# An antibody Fv against a bacterial ABM domain-containing protein

A tryptophan in an acidic loop marked the site on this bacterial ABM domain-containing protein, alongside a charged helix and a hydrophobic pocket.

Target sequence: MLAIILEFDVIPGKEDAFREAWKETTKYIHTNFGSLGSRLHRDENGRFIAYAQWPDHETYKKEHDWSEEGIKCRERMRATLKSEKVTVLHKLDVDIDLLE

Starting Fv: VH: QVQLVQSGAEVKKPGASVKVSCKASGYTLTKRAVNWVRQAPGQGLEWMGDIYFGNGNTQYDKKFQGRVTMTRDTSISTAYMELSRLRSDDTAVYYCARYAGGSIWDPPTLVWGQGTTVTVSS VL: DIQMTQSPSFLSASVGDRVTITCRASQGIDFFLAWYQQKPEKAPKRLIYAGHLLLSGVPSRFSGSGSGTEFTLTISSLQPEDFATYYCQQTETTIWTFGQGTKLEIK

Modelled complex:
């Protein structure tokens, strides 16, 4: 199991729009590309940090067949960000898993 | 890397039809539309319509409704645009375009064909 | 149907100049706007999407802003390779709608 830690650099004042679009995009990814779930966090500085789970590296890294709907929902999320880049902070192989 | 390769230039008389092909290299992306855009000499970009590659569903701009037919052959990753009852003002470069690539976090790239020049003259 | 109107239609400028091109939508399109550059006898090249996001490989002298119905493309210091025609495109709907274009020529 692969865990991904990533940061979103949200435009000040667009936090609620980001939250809604992040939920929509994350649900699309789960349904269509086989992610295992995600959690959105705020760090001590108020930055948005997400944790995402994937079955393996191959399922995560392959080129995905985004539909027109998927592209549009991702653009809604991206429009709330300061730049095109989303920073992947860590790619982690889950070693010991004690979560329920 | 996906490329779109279009059929060669065509010269037609008024009243004829033209069929332009657009072949994608690499694998077929079934959840994406192939768009057709034309540009007359010295003019802007004009969207003609699209075809959803997976099911063959089309939508056409009203300007071309009744004269344009878009089809595809998924076995050879090729889309077609046929324009009938040609007029001199149909002289243009015809482009196909579609989104290709895309990871979870990188945006899909919009890829254009090289263009097909269609000249309609008496 | 959504109509896209660019201004100016024609712009003459010198290398090093700052230029701004405006695009207006006939109805609200939120941030669903792209900018394209087209050089003679070439297919259009997408520069910006979602109103402000630069695509990879696009020089940072290009910037986009706006939302709703009014959008701008700015080139902060023109280079020789920037003399081209620029188009806006609404992406709110599945129909592609382009502005009429802005031809940027060397003074």
């Amino acid at each position: 199991m692969l865990a991904i830690i990533l940061e979103f650099d949200v435009i000040p004042g667009k936090e609620d729009a980001f939250r809604e679009a992040w939920k929509e995009t994350t649900k699309y990814i789960h349904t269509n590309f086989g992610s295992l779930g995600s959690r959105l966090h705020r760090d001590e500085n108020g930055r948005f940090i997400a944790y995402a789970q994937w079955p393996d590296h191959e399922t995560y890294k392959k080129e995905h067949d985004w539909s027109e709907e998927g592209i549009k929902c991702r653009e809604r999320m991206r429009a709330t960000l300061k730049s095109e880049k989303v920073t992947v902070l860590h790619k982690l192989d889950v070693d010991i898993d004690l979560l329920e | 890397q996906v490329q779109l390769v279009q059929s060669g230039a065509e010269v037609k008389k008024p009243g004829a039809s033209v069929k332009v092909s657009c072949k994608a290299s690499g694998y077929t992306l079934t959840k994406r539309a192939v768009n057709w855009v034309r540009q007359a000499p010295g003019q802007g970009l004009e969207w003609m319509g699209d075809i959803y590659f997976g099911n063959g569903n089309t939508q056409y701009d009203k300007k071309f409704q009744g004269r344009v037919t878009m089809t595809r052959d998924t076995s050879i990753s090729t889309a077609y645009m046929e324009l009938s009852r040609l007029r001199s003002d149909d002289t243009a470069v015809y482009y196909c375009a579609r989104y290709a690539g895309g990871s979870i976090w990188d945006p899909p790239t919009l890829v254009w064909g090289q263009g097909t020049t269609v000249t309609v003259s008496s | 149907d959504i109509q896209m109107t660019q201004s100016p239609s024609f712009l003459s400028a010198s290398v090093g100049d700052r230029v701004t091109i405006t695009c207006r939508a006939s109805q609200g399109i939120d941030f669903f706007l792209a900018w394209y550059q087209q050089k003679p006898e070439k297919a259009p090249k997408r520069l910006i999407y979602a109103g402000h996001l630069l695509l990879s490989g696009v020089p940072s002298r290009f910037s986009g802003s706006g939302s709703g119905t009014e959008f701008t493309l700015t080139i902060s210091s023109l280079q020789p390779e920037d003399f081209a025609t620029y188009y806006c495109q609404q992406t709110e709907t599945t129909i592609w709608t382009f502005g009429q274009g802005t031809k940027l020529e060397i003074k």

All structures and outcomes here were computed, and none was measured at the bench. The prefixes H: and L: mark the binder's heavy and light chains, target residues have no prefix, and numbering is sequential along each chain. Each variant was compared with the parent sequence, the best design up to that point, and swaps were carried forward only where stated.

## The Trp66 loop and the Glu75 helix

The first variant was H:p.Lys31Ile/H:p.Arg32Leu/L:p.Tyr49His. In CDR-H1, H:Lys31 had rested against Asp65 and Ser67, while H:Arg32 touched Trp66 and Ile71 and hydrogen-bonded to the Trp66 backbone. Framework residue L:Tyr49 had lain against Glu75 and Glu84. Predicted affinity fell. H:Ile31 added contact with Trp66 and L:His49 hydrogen-bonded to both glutamates, but H:Leu32 could not supply the bond to Trp66, one possible cause.

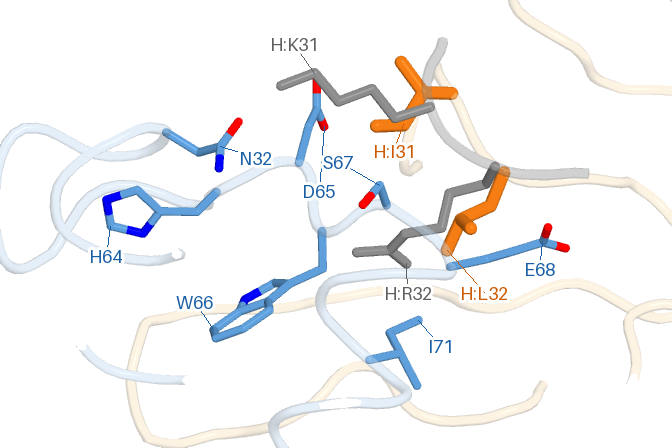
H:p.Arg32Leu/H:p.Lys31Ile near Asp65, Trp66 and Ser67, with old side chains gray, new ones orange and target residues blue. These views use one predicted model apiece and draw its polar contacts as dashes; only those that persist from model to model count as bonds in the text.

L:p.Leu53Arg/L:p.Leu55Ile/L:p.Thr91Asp altered CDR-L2 and CDR-L3. L:Leu53 had leaned on Arg78 and Ser83, whereas L:Leu55 only grazed Glu84, and L:Thr91 Glu75. Computed binding went down sharply, and the Fv could not be placed reliably. Repulsion from Arg78 and Glu75 was plausible but remained conjecture.

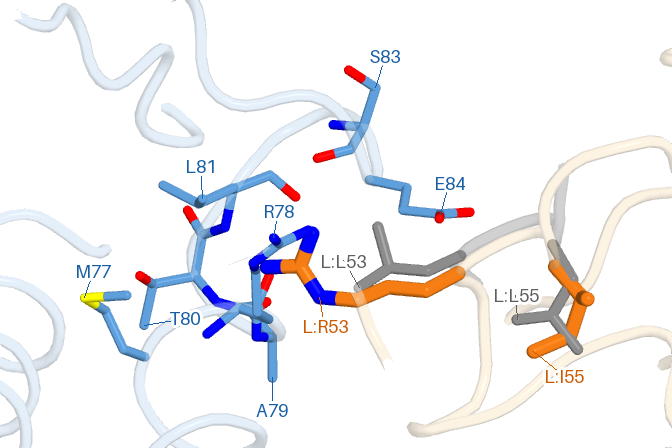
L:p.Leu53Arg/L:p.Leu55Ile, overlaid on the parent's pose, near Arg78, Ser83 and Glu84.

In H:p.Tyr99Trp/L:p.Phe31Val/L:p.Tyr49Glu, the replaced rings had touched Ile71 (H:Tyr99), Arg76 and Ala79 (L:Phe31), and Glu75 and Glu84 (L:Tyr49). The combination was predicted to destabilize the complex. H:Trp99 found no lasting partner, L:Val31 reached only Ala79, and L:Glu49 formed a salt bridge with Arg78 but sat near Glu75. Lost packing and repulsion probably outweighed the bridge.

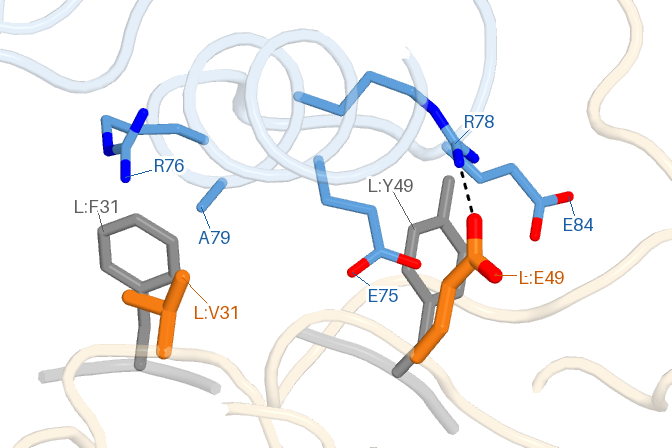
L:p.Tyr49Glu/L:p.Phe31Val beside Glu75, Arg76, Arg78 and Ala79.

H:p.Gly102Ala added a methyl group where the CDR-H3 backbone hydrogen-bonded to that of His64. Predicted affinity was essentially unchanged, and the parent sequence stayed. Alanine preserved that bond and added a backbone bond to Trp66, so a small side chain apparently fitted without clear benefit.

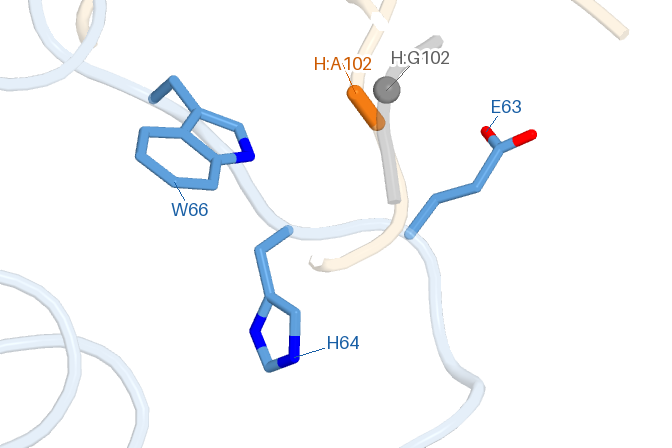
H:p.Gly102Ala with Glu63, His64 and Trp66.

L:p.Phe32Glu replaced a CDR-L1 ring lying against Lys72 and Arg76. Computed binding went down. The glutamate formed a salt bridge with Lys72 but also approached Glu75. On a helix bearing both charges, an acid seemed a poor trade for aromatic packing.

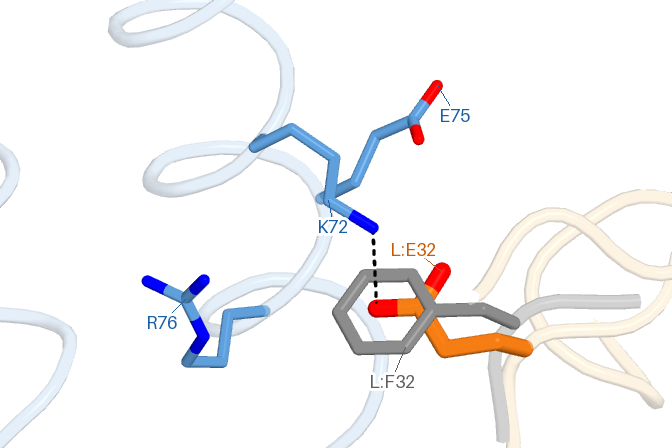
L:p.Phe32Glu facing Lys72, Glu75 and Arg76.

H:p.Tyr99Arg/L:p.Tyr49Leu/L:p.Ala50Leu changed the tyrosines at Ile71 and at Glu75 and Glu84, plus an alanine touching Ala79. Predicted affinity was lower. H:Arg99 still met Ile71 and L:Leu50 spread across Glu75, Arg78 and Ala79, but L:Leu49 made no persistent contact. Every variant lacking L:Tyr49 had lost ground, suggesting that its ring mattered, although it was never swapped alone.

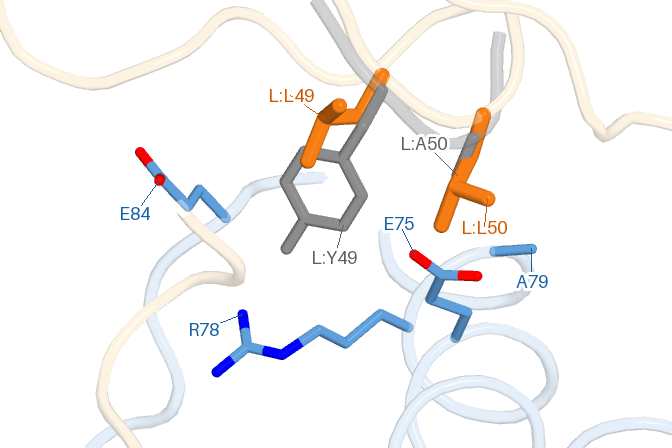
L:p.Ala50Leu/L:p.Tyr49Leu near Glu75, Arg78, Ala79 and Glu84.

## The stretch from Glu63 to Trp66

H:p.Gly101Arg/H:p.Gly102Ala/H:p.Asp106Gly involved CDR-H3 residues whose backbones had hydrogen-bonded to Glu63, His64 and Arg74, respectively. Predicted affinity rose, and this variant became the parent sequence. H:Arg101 lay along Glu63, His64 and Asp65, H:Ala102 again bonded to His64 and Trp66, and H:Gly106 kept the Arg74 bond. Elsewhere, L:Glu92 gained a salt bridge with Lys72. Since the alanine alone had been neutral, the gain probably involved the other swaps, perhaps through arginine covering an acidic surface.

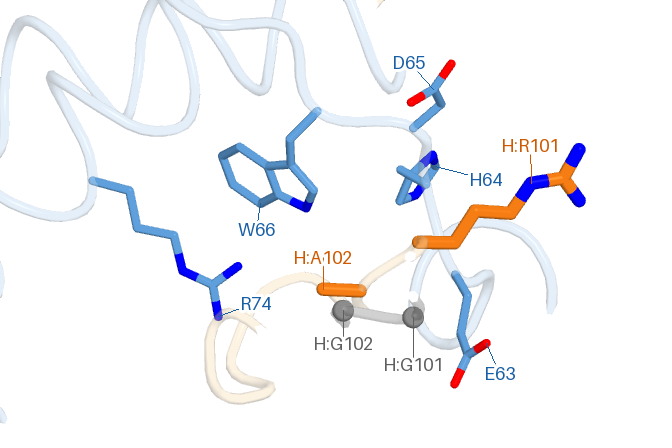
H:p.Gly102Ala/H:p.Gly101Arg along Glu63, His64, Asp65 and Trp66.

H:p.Arg32Gln exchanged the arginine that had touched Trp66 and Ile71 and bonded to the Trp66 backbone. The swap was predicted to stabilize the complex and was carried forward. Glutamine retained the hydrogen bond, unlike the earlier leucine. However, it lost the packing, and H:Asp50 came close to the like-charged Glu68, so the contacts did not explain the gain.

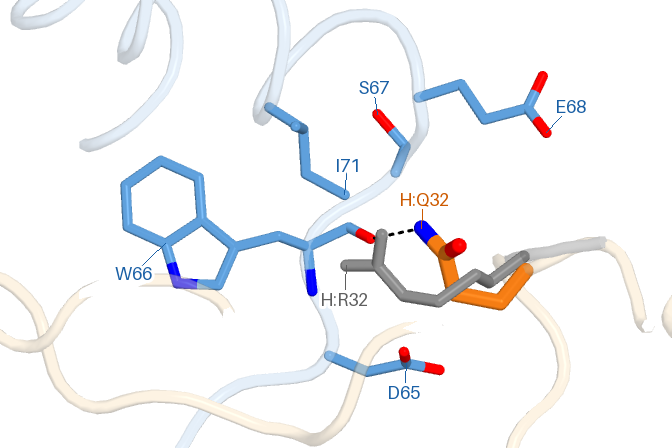
H:p.Arg32Gln beside Trp66, Glu68 and Ile71.

## The hydrophobic pocket and its surroundings

In H:p.Leu29Lys/H:p.Trp105Asp/L:p.Phe31Glu, charges replaced nonpolar residues. H:Trp105 had nestled against Leu6, Phe8 and Val86, with hydrogen bonds to Tyr60 and Arg78. H:Leu29 had touched Asp65, and L:Phe31 Lys14 and Ala79. Computed binding stayed about level, leaving the parent sequence in place. H:Asp105 kept only the Tyr60 bond and H:Lys29 merely brushed Asp65. A salt bridge from L:Glu31 to Lys14, with new packing by H:Tyr52 and H:Pro108, may have offset the missing indole.

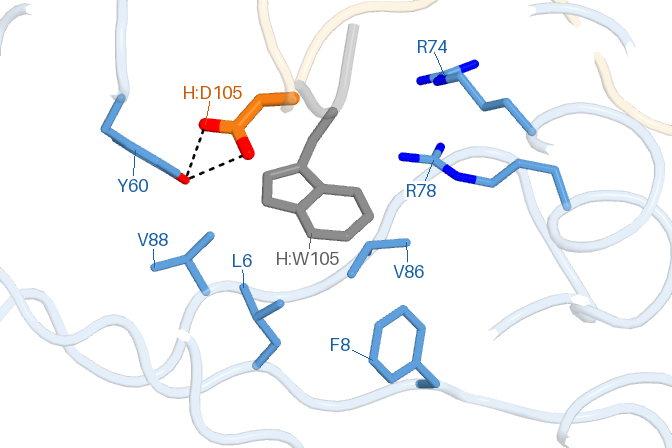
H:p.Trp105Asp among Leu6, Phe8, Tyr60 and Val86.

Next came H:p.Lys31Arg/H:p.Ser103Thr/L:p.His52Asp. H:Lys31 had contacted Asp65 and Ser67, H:Ser103 had skimmed the Trp66 loop, and L:His52 had touched Ala79 while bonding to the Leu81 backbone. Predicted affinity fell. H:Arg31 reached Asn32 and H:Thr103 made backbone bonds to Trp66 and Arg74, but L:Asp52 disengaged and L:Ala50 lost Ala79. These CDR-L2 losses may have dominated.

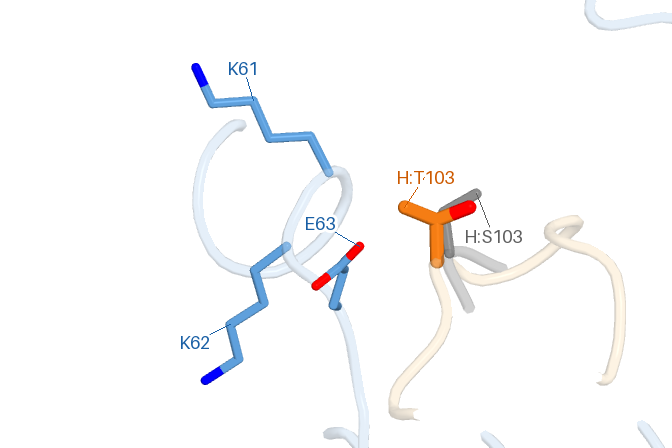
H:p.Ser103Thr near Lys61, Lys62 and Glu63.

H:p.Leu29Ser/H:p.Ile104Val/H:p.Pro108Ile spanned loop and pocket. H:Leu29 had rested on Asp65, H:Ile104 on Ile29, Phe33 and Trp54, and H:Pro108 had scarcely reached Arg74. Computed binding went up, giving a new parent sequence. H:Ser29 hydrogen-bonded to Asp65, H:Val104 kept Ile29 and Trp54, and H:Ile108 covered Trp66, Ile71 and Arg74. H:Trp105 lost its Tyr60 bond but gained Ile29 and Met77. Fuller packing and the serine's bond could both have contributed.

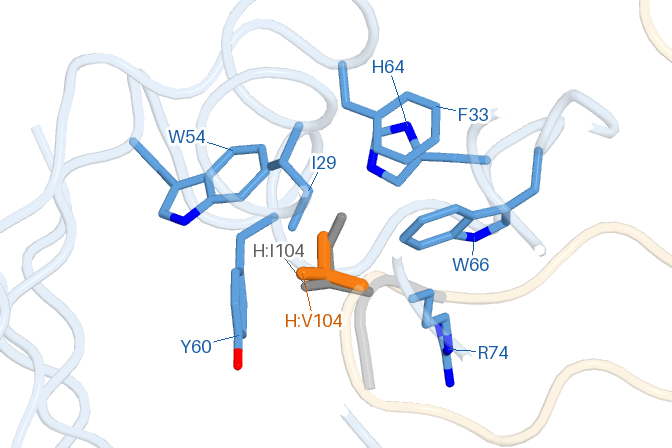
H:p.Ile104Val among Ile29, Phe33 and Trp54.

## The Asp65 edge and the Arg78 flank

H:p.Ser29Arg removed the hydroxyl that had bonded to Asp65. Predicted affinity was lower. Despite its complementary charge, arginine hardly contacted Asp65, and H:Thr30 lost its backbone bond to that residue. A short hydrogen-bond donor seemed to fit better than a long cation.

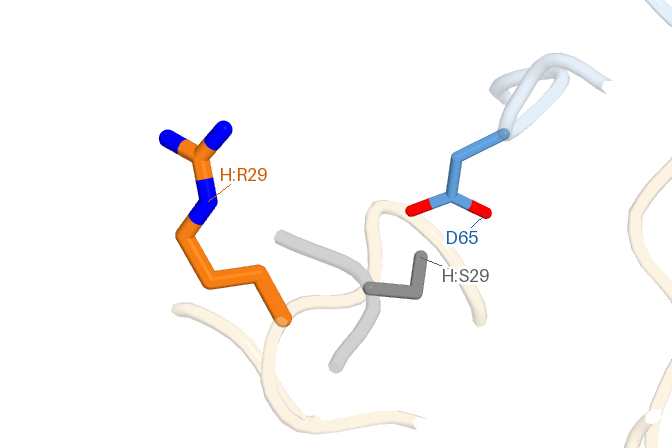
H:p.Ser29Arg next to Asp65.

L:p.Leu53Phe enlarged the side chain resting on Arg78 and Ser83. This was predicted to destabilize the complex. The ring additionally reached Glu84, but L:Tyr49 lost Glu84 while gaining a bond to Arg78, and L:His52 lost its Leu81 bond. The extra bulk probably disturbed its neighbours.

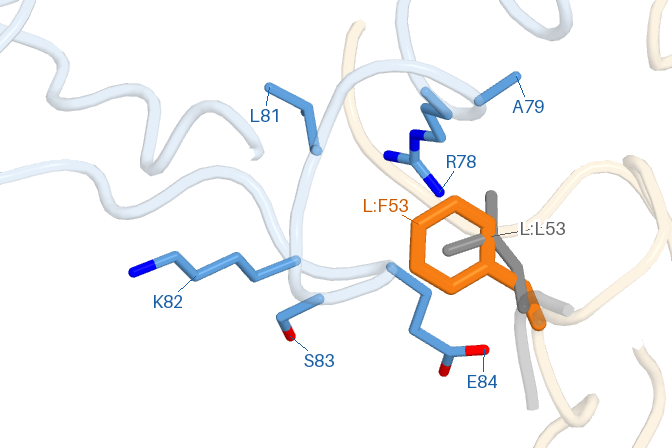
L:p.Leu53Phe beside Arg78, Leu81, Ser83 and Glu84.

L:p.Leu53Ser shortened the same side chain at Arg78 and Ser83. Computed binding went down. Serine only grazed Arg78, suggesting that leucine offered enough nonpolar surface without crowding.

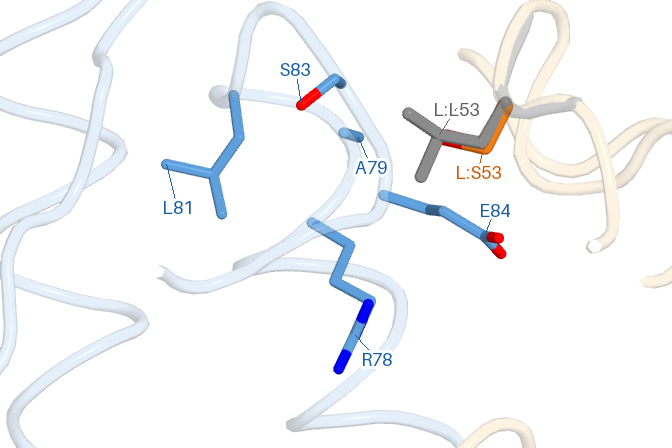
L:p.Leu53Ser beside Arg78 and Ser83.

H:p.Trp105Glu/H:p.Pro107Arg/H:p.Ile108Ser made CDR-H3 more polar. H:Trp105 had contacted Leu6, Phe8, Ile29, Tyr60, Met77 and Val86, H:Pro107 had brushed Arg74 and Glu84, and H:Ile108 had covered Trp66, Ile71 and Arg74. Predicted affinity fell. H:Glu105 formed a salt bridge with Lys91, as did H:Arg107 with Glu84, while H:Ser108 made little contact. The ion pairs apparently could not repay the lost hydrophobic packing. The H:Thr30 bond to Asp65 also disappeared here and with both L:Leu53 swaps, so its loss was not specific to any position.

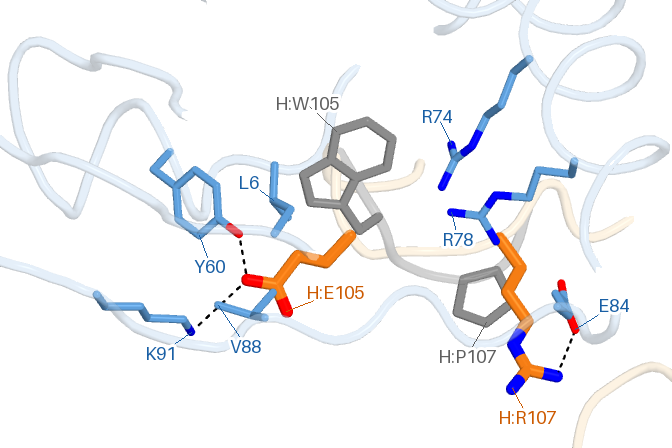
H:p.Trp105Glu/H:p.Pro107Arg near Tyr60, Glu84, Val88 and Lys91.

## The whole interface

The best design carried H:p.Leu29Ser/H:p.Arg32Gln/H:p.Gly101Arg/H:p.Gly102Ala/H:p.Ile104Val/H:p.Asp106Gly/H:p.Pro108Ile, with an unchanged light chain. Its predicted affinity was far higher than that of the starting Fv, and its interface was modelled with confidence.

Final Fv: VH: QVQLVQSGAEVKKPGASVKVSCKASGYTSTKQAVNWVRQAPGQGLEWMGDIYFGNGNTQYDKKFQGRVTMTRDTSISTAYMELSRLRSDDTAVYYCARYARASVWGPITLVWGQGTTVTVSS VL: DIQMTQSPSFLSASVGDRVTITCRASQGIDFFLAWYQQKPEKAPKRLIYAGHLLLSGVPSRFSGSGSGTEFTLTISSLQPEDFATYYCQQTETTIWTFGQGTKLEIK

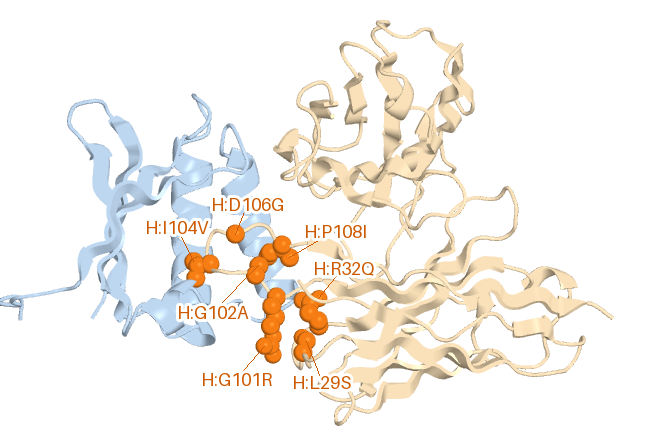
The final complex, with the target pale blue, the binder pale orange and side chains that differ from the start as orange spheres.

The predictions favored a CDR-H3 that hydrogen-bonded through its backbone to His64, Trp66, Arg74 and Arg78 while presenting hydrophobic side chains: H:Val104 and H:Trp105 in the pocket, and H:Ile108 against Trp66 and Ile71. The tryptophan was not indispensable, since one combination lost it at no clear cost. Along the acidic loop, they favored H:Arg101 and neutral hydrogen-bond donors, H:Ser29 for Asp65 and H:Gln32 for the Trp66 backbone.

On the light chain, the predictions favored aromatic L:Phe32 and L:Tyr49 against the charged helix, L:His52 at the Leu81 backbone, and a medium aliphatic side chain at L:Leu53. Single swaps supported only L:Phe32 and L:Leu53 directly. The predictions disfavored acids near Glu75, arginine in place of H:Ser29, and giving up packing for salt bridges, a trade that never clearly raised computed binding.